Nanobody variants against a TfoX C-terminal domain-containing protein

The target, from a TfoX C-terminal domain-containing protein: MGELCKLHNIGNKLETQLNEVGIETVEQLKRIGSKQAWLDIKAIDNSACINRLCAIEGAIQGIRWHSLSNEIKSELREFYNTVK

The starting nanobody, numbered sequentially along the chain: QVQLQESGGGLVQPGSSLRLSCAASGFLPEYALMAWVRQAPGKGPEWVSSINGRNGETWYATSVKGRFSISRDNPSKTLYLQMNSLRPEDSAVYYCANANAKLEDTEYKYRGQGTQVTVSS

Predicted complex (target, then binder):
Amino acid sequence: MGELCKLHNIGNKLETQLNEVGIETVEQLKRIGSKQAWLDIKAIDNSACINRLCAIEGAIQGIRWHSLSNEIKSELREFYNTVK
Amino acid sequence: QVQLQESGGGLVQPGSSLRLSCAASGFLPEYALMAWVRQAPGKGPEWVSSINGRNGETWYATSVKGRFSISRDNPSKTLYLQMNSLRPEDSAVYYCANANAKLEDTEYKYRGQGTQVTVSS
């Protein structure tokens, strides 16, 4: 169990995928951001959904993804619809 | 198709300034971590600076901190590197890239063709 599993919203599967795309620490995750991290995962797992994107963003902010602001949720959905 | 096109290099004297530009197409740099990396003849690539396209947070190699400034303009999908107080050791081909989460990892998925910067008296 690595550093990322200790964050909100990140279980073993998501941590494994983040590690597969070169993201191993909280600092690295915050640096690369939720959108690029999610796109990197989507390239290796086409089933990545918007919930996984929200999970990553919440983890970066230090909160459960349900607690993301409506502005952030709308931003993430717009991004997802543009690139899905 | 992802394309990165660098420009703004040239031959300058020590102490001069240059501003490099990188035009991006085929992806969304405003959502990405972007970097400048340089490579001098016979040397390995050296990470110079990175910027988070969404929030604008920046990172610099120790060798350029205080002299170089990375920036971006999201509407034009353009990345910049302002290089001040240039020294002969800054001479290299400069590339922009979609950066890796590990700053010093210079194996990039996408990078441009590069622009030559030569600093000599």
């Amino acid at each position: 169990m690595g550093e990322l599993c200790k964050l909100h919203n990140i279980g073993n599967k998501l941590e494994t995928q983040l590690n597969e795309v070169g993201i191993e620490t909280v600092e690295q995750l915050k640096r690369i951001g939720s959108k690029q991290a999610w796109l990197d995962i989507k390239a290796i797992d086409n089933s990545a959904c918007i919930n996984r994107l929200c999970a990553i963003e919440g983890a970066i902010q230090g909160i459960r993804w349900h607690s993301l602001s409506n502005e952030i949720k709308s931003e993430l959905r717009e991004f997802y619809n543009t690139v899905k | 198709q992802v394309q990165l096109q660098e420009s703004g290099g040239g031959l300058v004297q020590p102490g001069s300034s240059l501003r490099l530009s990188c035009a991006a197409s085929g992806f969304l740099p405003e959502y990405a971590l972007m970097a400048w990396v340089r490579q001098a003849p016979g040397k390995g690539p050296e990470w110079v600076s990175s910027i988070n396209g969404r929030n604008g947070e920046t990172w610099y190699a120790t060798s350029v901190k205080g002299r170089f400034s990375i920036s971006r303009d999201n509407p034009s999908k353009t990345l910049y590197l302002q290089m001040n107080s240039l020294r002969p050791e800054d001479s290299a081909v400069y590339y922009c890239a979609n950066a890796n989460a590990k700053l010093e990892d210079t194996e990039y998925k996408y990078r441009g063709q590069g622009t030559q910067v030569t600093v000599s008296s």

All structures and outcomes here are computed predictions, and none has been tested by experiment.

Variant 1. Were the binder to carry Leu28Tyr/Glu107Asp, how would it fare relative to its parent, the starting design?

Prediction: Likely better than the parent. In CDR1, Leu28 only grazes target Val83, whereas the larger Tyr28 rests against both Thr82 and Val83 on a target helix. CDR3 position 107 makes no lasting contact as either Glu or Asp. The ring's broader packing is the more plausible source of the gain, although the two substitutions are not separated. Both are carried forward in the new parent.

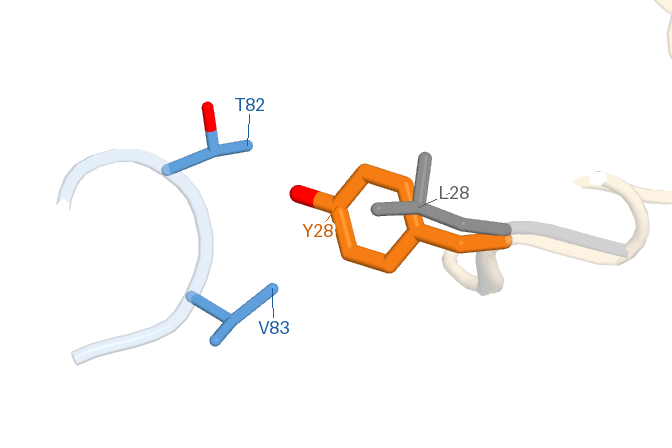
Leu28Tyr beside target Thr82 and Val83, with the old side chain in gray, the new one in orange and target residues in blue. In every panel, a dashed line is a polar contact in that particular model; the description keeps to bonds found in a majority of the models.

Variant 2. Is the binder improved by Tyr31Leu/Leu33Val?

Prediction: It appears not; modelled binding worsens greatly. In the parent's CDR1, Tyr31 lies against target Lys35 and Phe79. Leu33 meets target Arg31 and Ile32 and makes a backbone hydrogen bond to target Gln36. The variant cannot be placed reliably on the target. Both side chains shrink, which may leave these surfaces poorly covered, but neither can be blamed alone. The parent is kept.

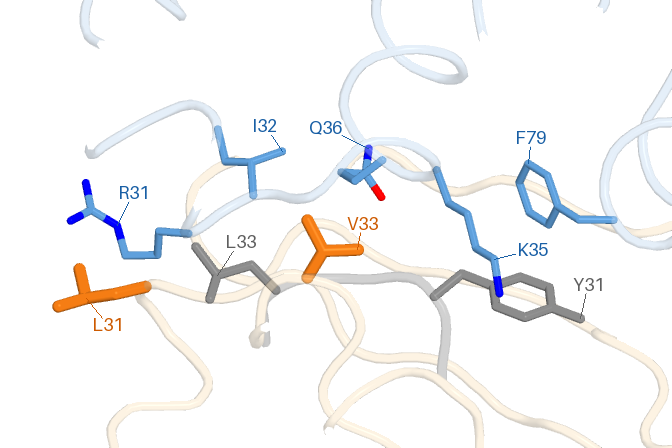
Tyr31Leu/Leu33Val with target Arg31, Ile32, Lys35, Gln36 and Phe79.

Variant 3. Is Tyr28Asn/Leu33Ile better than, worse than or the same as the parent?

Prediction: Far worse, so the parent stays. Before the change, binder Tyr28 covers target Thr82 and Val83, and Leu33 covers target Arg31 and Ile32. Afterwards, no dependable bound arrangement emerges. The small, polar Asn cannot offer a ring's surface, and Ile branches closer to the backbone than Leu, so either could disturb the fit of CDR1.

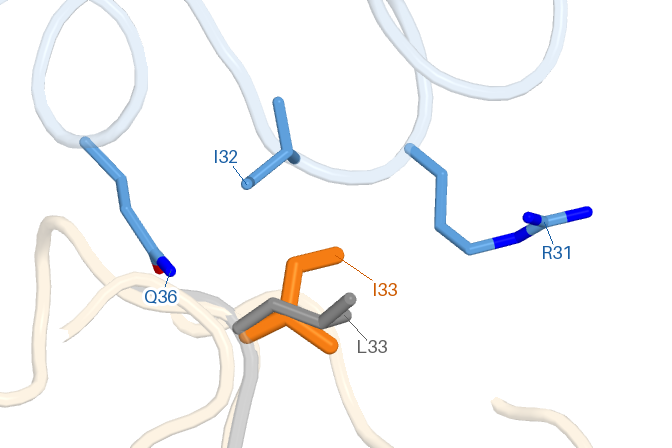
Leu33Ile, with the variant laid onto the parent's pose, near target Arg31, Ile32 and Gln36.

Variant 4. What is the verdict on Leu33Asn/Leu103Trp?

Prediction: Unfavourable, with much weaker binding expected. Leu33 in CDR1 and Leu103 in CDR3 both lean on target Arg31 in the parent, but the variant's position on the target is uncertain. Arginine has a hydrocarbon stretch that suits leucine, and making one partner polar and the other bulky may spoil that packing. Neither substitution is kept.

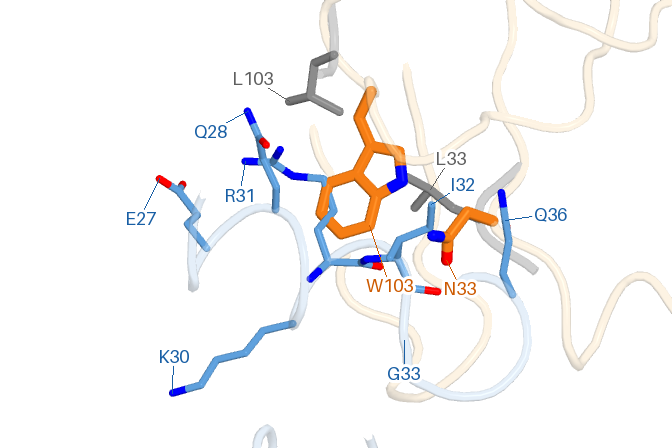
Leu33Asn/Leu103Trp, superimposed on the parent's pose, with target residues including Gln28, Arg31, Ile32 and Gln36.

Variant 5. Were the binder to carry Lys102Met, how would it compare with the parent?

Prediction: Likely far worse. Lys102 in CDR3 only brushes target Gln28 in the parent, yet with Met there is no reliable model of the complex. So slight a contact does not explain the loss. Lys102 does form a salt bridge with target Glu24 in the starting design, so its charge may matter, and it is retained.

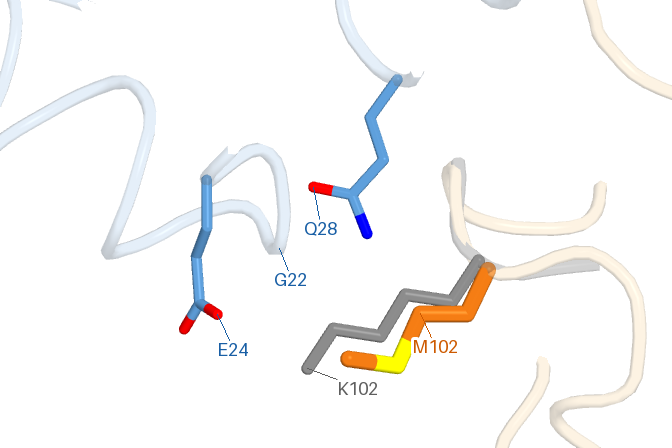
Lys102Met near target Gly22, Glu24 and Gln28.

Variant 6. Does Arg54Tyr/Asn98Arg improve the binder?

Prediction: It appears so, and this becomes the parent. In CDR2, Arg54 pairs with target Glu75 but sits near the like charge of target Lys35. Tyr54 instead lies against target Gly33, Glu57 and Ile60, hydrogen bonding to Glu57. In CDR3, position 98 trades a hydrogen bond to target Gln36 for a salt bridge with target Asp40. Together these changes seem to outweigh the loss of binder Tyr28's contact with target Thr82, and of the backbone hydrogen bonds from binder Leu33 and Ala99 to Gln36.

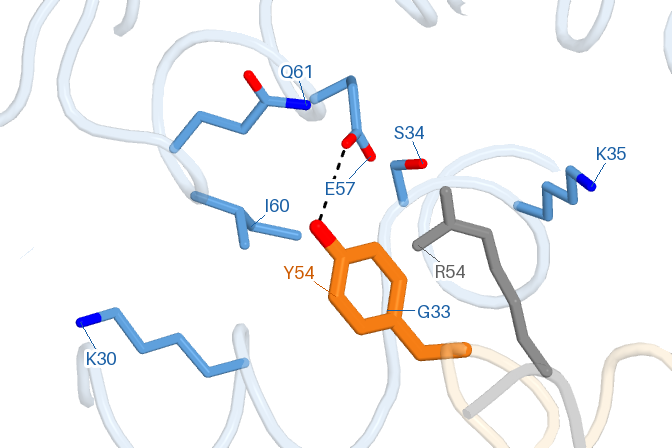
Arg54Tyr with target residues including Gly33, Lys35, Glu57 and Ile60.

Variant 7. Does Tyr54Arg leave the binder better, worse or the same?

Prediction: Better. The restored Arg54 keeps the tyrosine's packing against target Gly33 and Ile60 and replaces the hydrogen bond to target Glu57 with a salt bridge, probably a better match for that acidic side chain. This new parent differs from variant 1 only by Asn98Arg, which points to Arg98 as the useful part of variant 6.

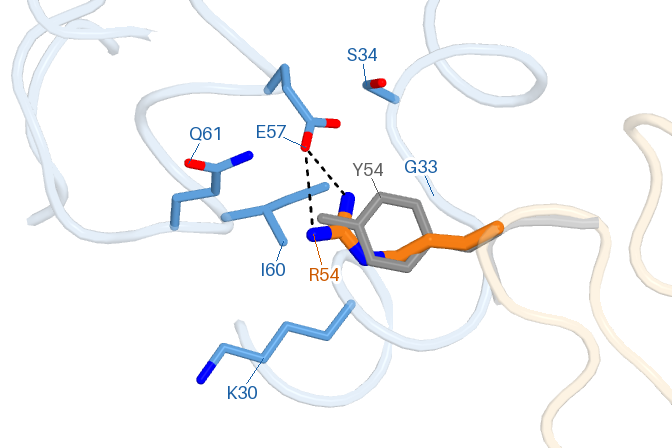
Tyr54Arg with target residues including Gly33, Glu57 and Ile60.

Variant 8. What is the verdict on Trp59Gln/Arg98Ser?

Prediction: Unfavourable, with a large drop in predicted binding. Trp59 in CDR2 rests on target Arg31 and Arg98 pairs with target Asp40, while the smaller Gln59 and Ser98 hold no consistent contact. Binder Asn52 also loses its hydrogen bond to the Arg31 backbone. Binder Lys109 takes over the Asp40 salt bridge, apparently without making up for the combined losses. The parent stands.

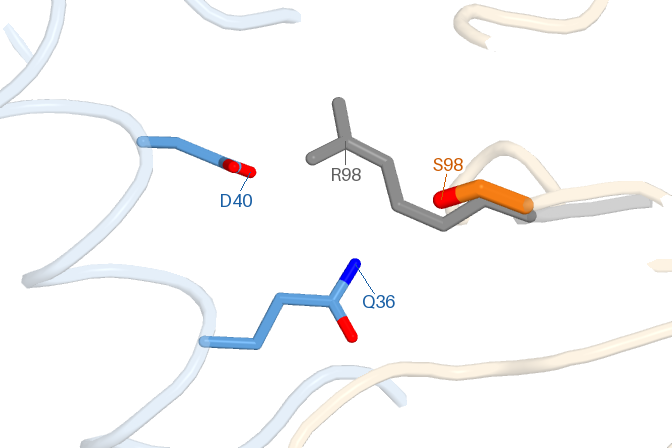
Arg98Ser beside target Gln36 and Asp40.

Variant 9. How would a binder carrying Leu103Trp alone fare against the parent?

Prediction: Likely far worse, so Leu103 stays. Trp103 still lies against target Arg31, and binder Tyr31 even gains contact with target Val83. The contacts therefore do not account for the result. One possibility is that the large, rigid ring fits this site less comfortably than leucine.

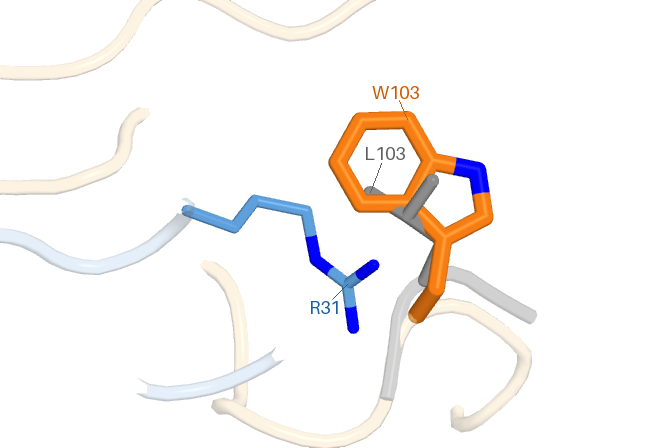
Leu103Trp beside target Arg31.

Variant 10. Is the binder improved by Arg54Tyr/Leu103Ile?

Prediction: It appears not; computed binding is much weaker. Tyr54 again offers target Glu57 a hydrogen bond in place of a salt bridge. Ile103 stays against target Arg31, but nearby binder Ala101 loses its backbone hydrogen bond to that residue while gaining contact with target Ile23. Both substitutions may contribute, and neither is carried forward.

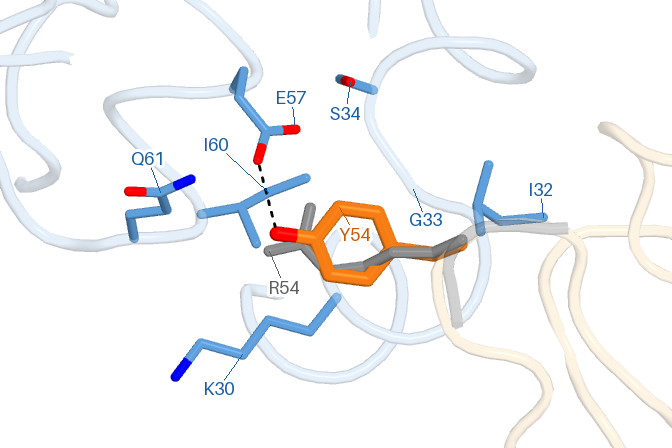
Arg54Tyr with target residues including Ile32, Gly33, Glu57 and Ile60.

Variant 11. Is Tyr28Arg/Arg98Lys better than, worse than or level with the parent?

Prediction: Far worse. Tyr28 sits against target Val83, whereas Arg28 only skims target Gln36, Thr82 and Val83. Lys98 preserves the salt bridge with target Asp40, but the unchanged binder Arg54 loses its hold on target Gly33, Glu57 and Ile60. This suggests a wider shift at the interface, which cannot be assigned to one substitution. The parent is kept.

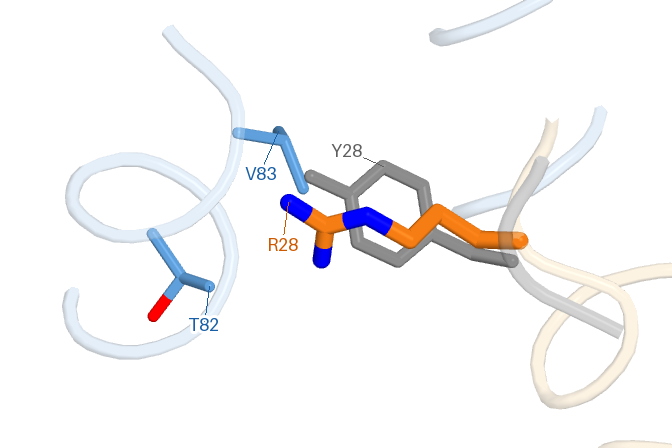
Tyr28Arg beside target Thr82 and Val83.

Variant 12. What is the verdict on Leu103Tyr?

Prediction: Strongly unfavourable, with weaker binding expected. Tyr103 keeps the leucine's contact with target Arg31 and adds a hydrogen bond to it, so the contacts alone give no reason for the decline. Taken with Leu103Trp, the result suggests that aromatic side chains suit this position poorly. Leu103 remains.

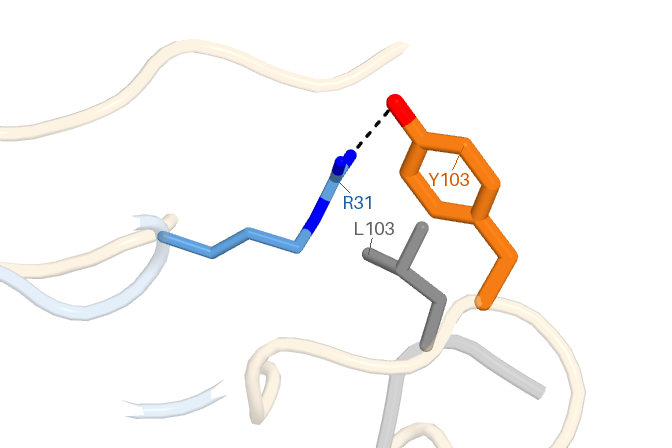
Leu103Tyr beside target Arg31.

Variant 13. Were the binder to carry Tyr31Asp/Leu103Gly, how would it fare?

Prediction: Likely far worse than the parent, which is retained. No trustworthy bound structure is obtained. Asp31 puts a short, charged group where a ring meets target Lys35 and Phe79, and Gly103 removes a side chain that rests on target Arg31. Lost nonpolar packing in either loop, or both, is a reasonable explanation.

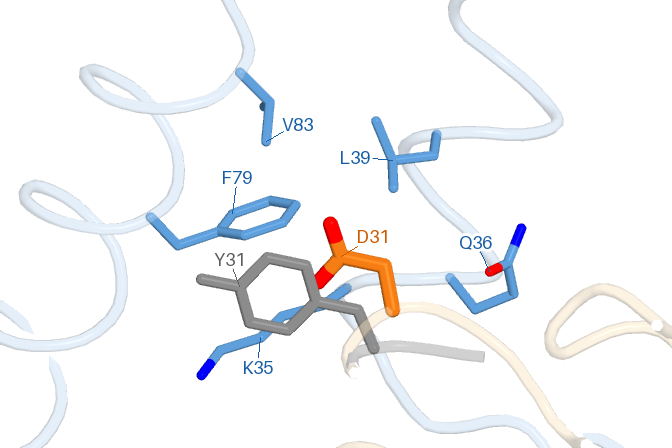
Tyr31Asp, with the variant laid onto the parent's pose, near target Lys35, Gln36, Leu39, Phe79 and Val83.

Variant 14. Does Leu103Ile on its own improve the binder?

Prediction: It appears not; modelled binding worsens sharply. Ile103 still touches target Arg31, but that residue loses both its packing with binder Leu33 and its hydrogen bond with the backbone of binder Ala101. Moving the side chain's branch point seems to unsettle the neighbouring contacts. This substitution could by itself account for a large loss in variant 10, and it is not kept.

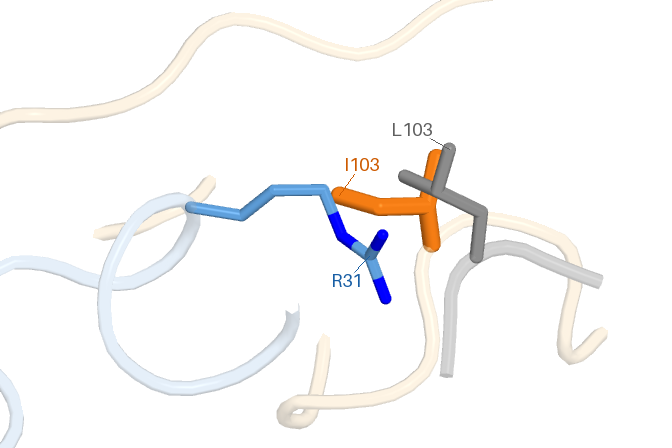
Leu103Ile beside target Arg31.

Variant 15. Is Asn52Ser better than, worse than or the same as the parent?

Prediction: About the same. Asn52 in CDR2 hydrogen bonds to the backbone of target Arg31, which the shorter Ser52 hardly reaches. That bond therefore seems to add little overall, perhaps because water can satisfy the same groups. The parent continues with Asn52.

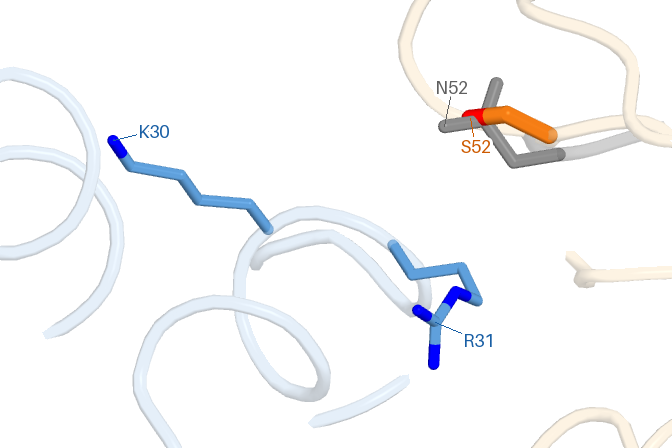
Asn52Ser beside target Lys30 and Arg31.

Variant 16. What is the verdict on Arg98Phe?

Prediction: Unfavourable, with far weaker predicted binding. Arg98 forms a salt bridge with target Asp40, whereas the Phe variant has no well-defined placement on the target. An uncharged ring cannot pair with the carboxylate and may also crowd it. Arg98 stays.

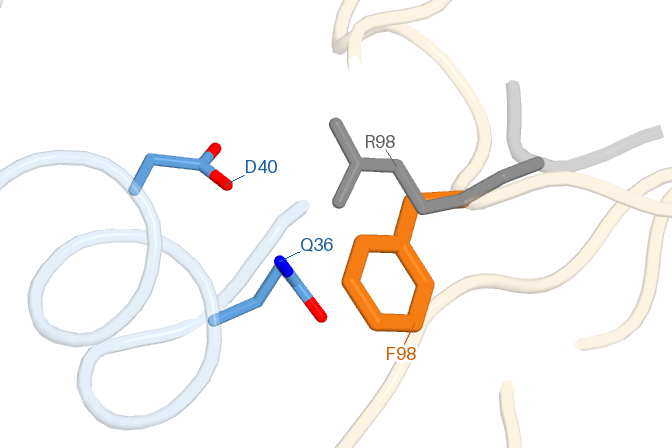
Arg98Phe beside target Gln36 and Asp40.

Variant 17. Were the binder to carry Ala32Thr, how would it fare relative to the parent?

Prediction: Likely better. Ala32 in CDR1 makes only glancing contact with target Gln36, while the somewhat larger Thr32 packs against it. Neighbouring binder Leu33 also regains its backbone hydrogen bond to Gln36. Threonine probably fills a small gap and steadies the loop against the target helix. The substitution is kept.

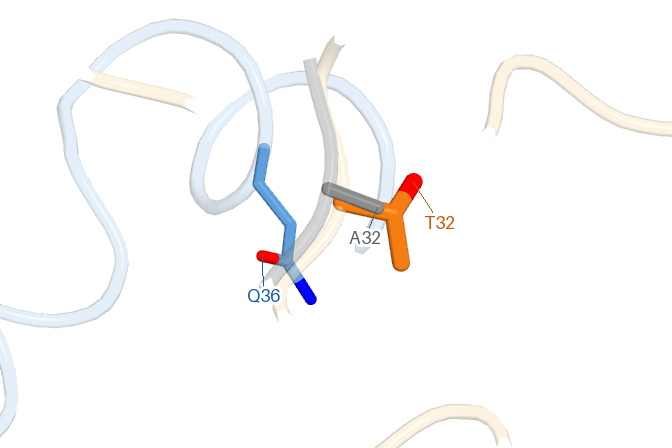
Ala32Thr beside target Gln36.

The best design overall is variant 17, which carries Leu28Tyr/Ala32Thr/Asn98Arg/Glu107Asp. It is predicted to bind far better than the starting design, and its interface is modelled with confidence.

Its sequence: QVQLQESGGGLVQPGSSLRLSCAASGFYPEYTLMAWVRQAPGKGPEWVSSINGRNGETWYATSVKGRFSISRDNPSKTLYLQMNSLRPEDSAVYYCARANAKLEDTDYKYRGQGTQVTVSS

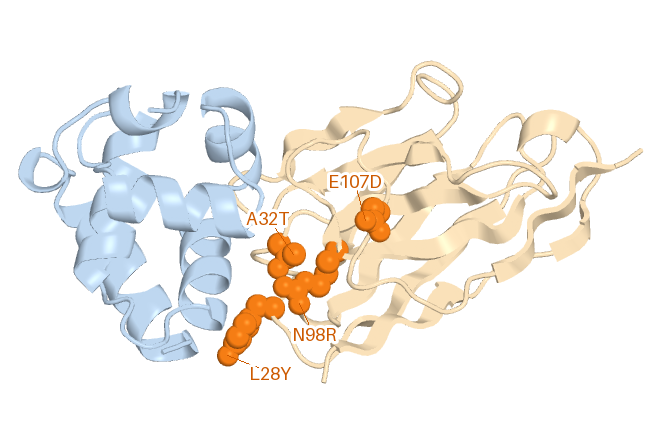
The whole final complex, with the target in pale blue, the binder in pale orange and side chains that differ from the start as orange spheres.

The predictions favour a binder that closely surrounds target Arg31, using Leu33, Trp59, Leu103 and the backbone of Ala101. Binder Leu33 and Ala101 also cover target Ile32. The clearest preference is for leucine at position 103, where Ile, Tyr and Trp each fare far worse despite keeping contact. Leucine at 33 and tryptophan at 59 look worth preserving, although they are only replaced alongside other substitutions. Position 52 accepts either Asn or Ser.

Around this centre, the predictions favour arginine at binder positions 54 and 98, facing target Glu57 and Asp40 respectively. Lysine is strongly preferred to methionine at binder position 102, for reasons the contacts leave unclear. In CDR1, threonine at 32 suits target Gln36 better than alanine. Aromatic rings also appear useful, with Tyr28 on target Val83 and Tyr31 on target Lys35, Leu39 and Phe79, though that evidence comes from paired substitutions.

On these predictions, the changes to avoid are removing the positive charge at binder position 54, 98 or 102, reshaping the leucines around target Arg31, and exchanging the interface's aromatic rings for smaller or charged side chains.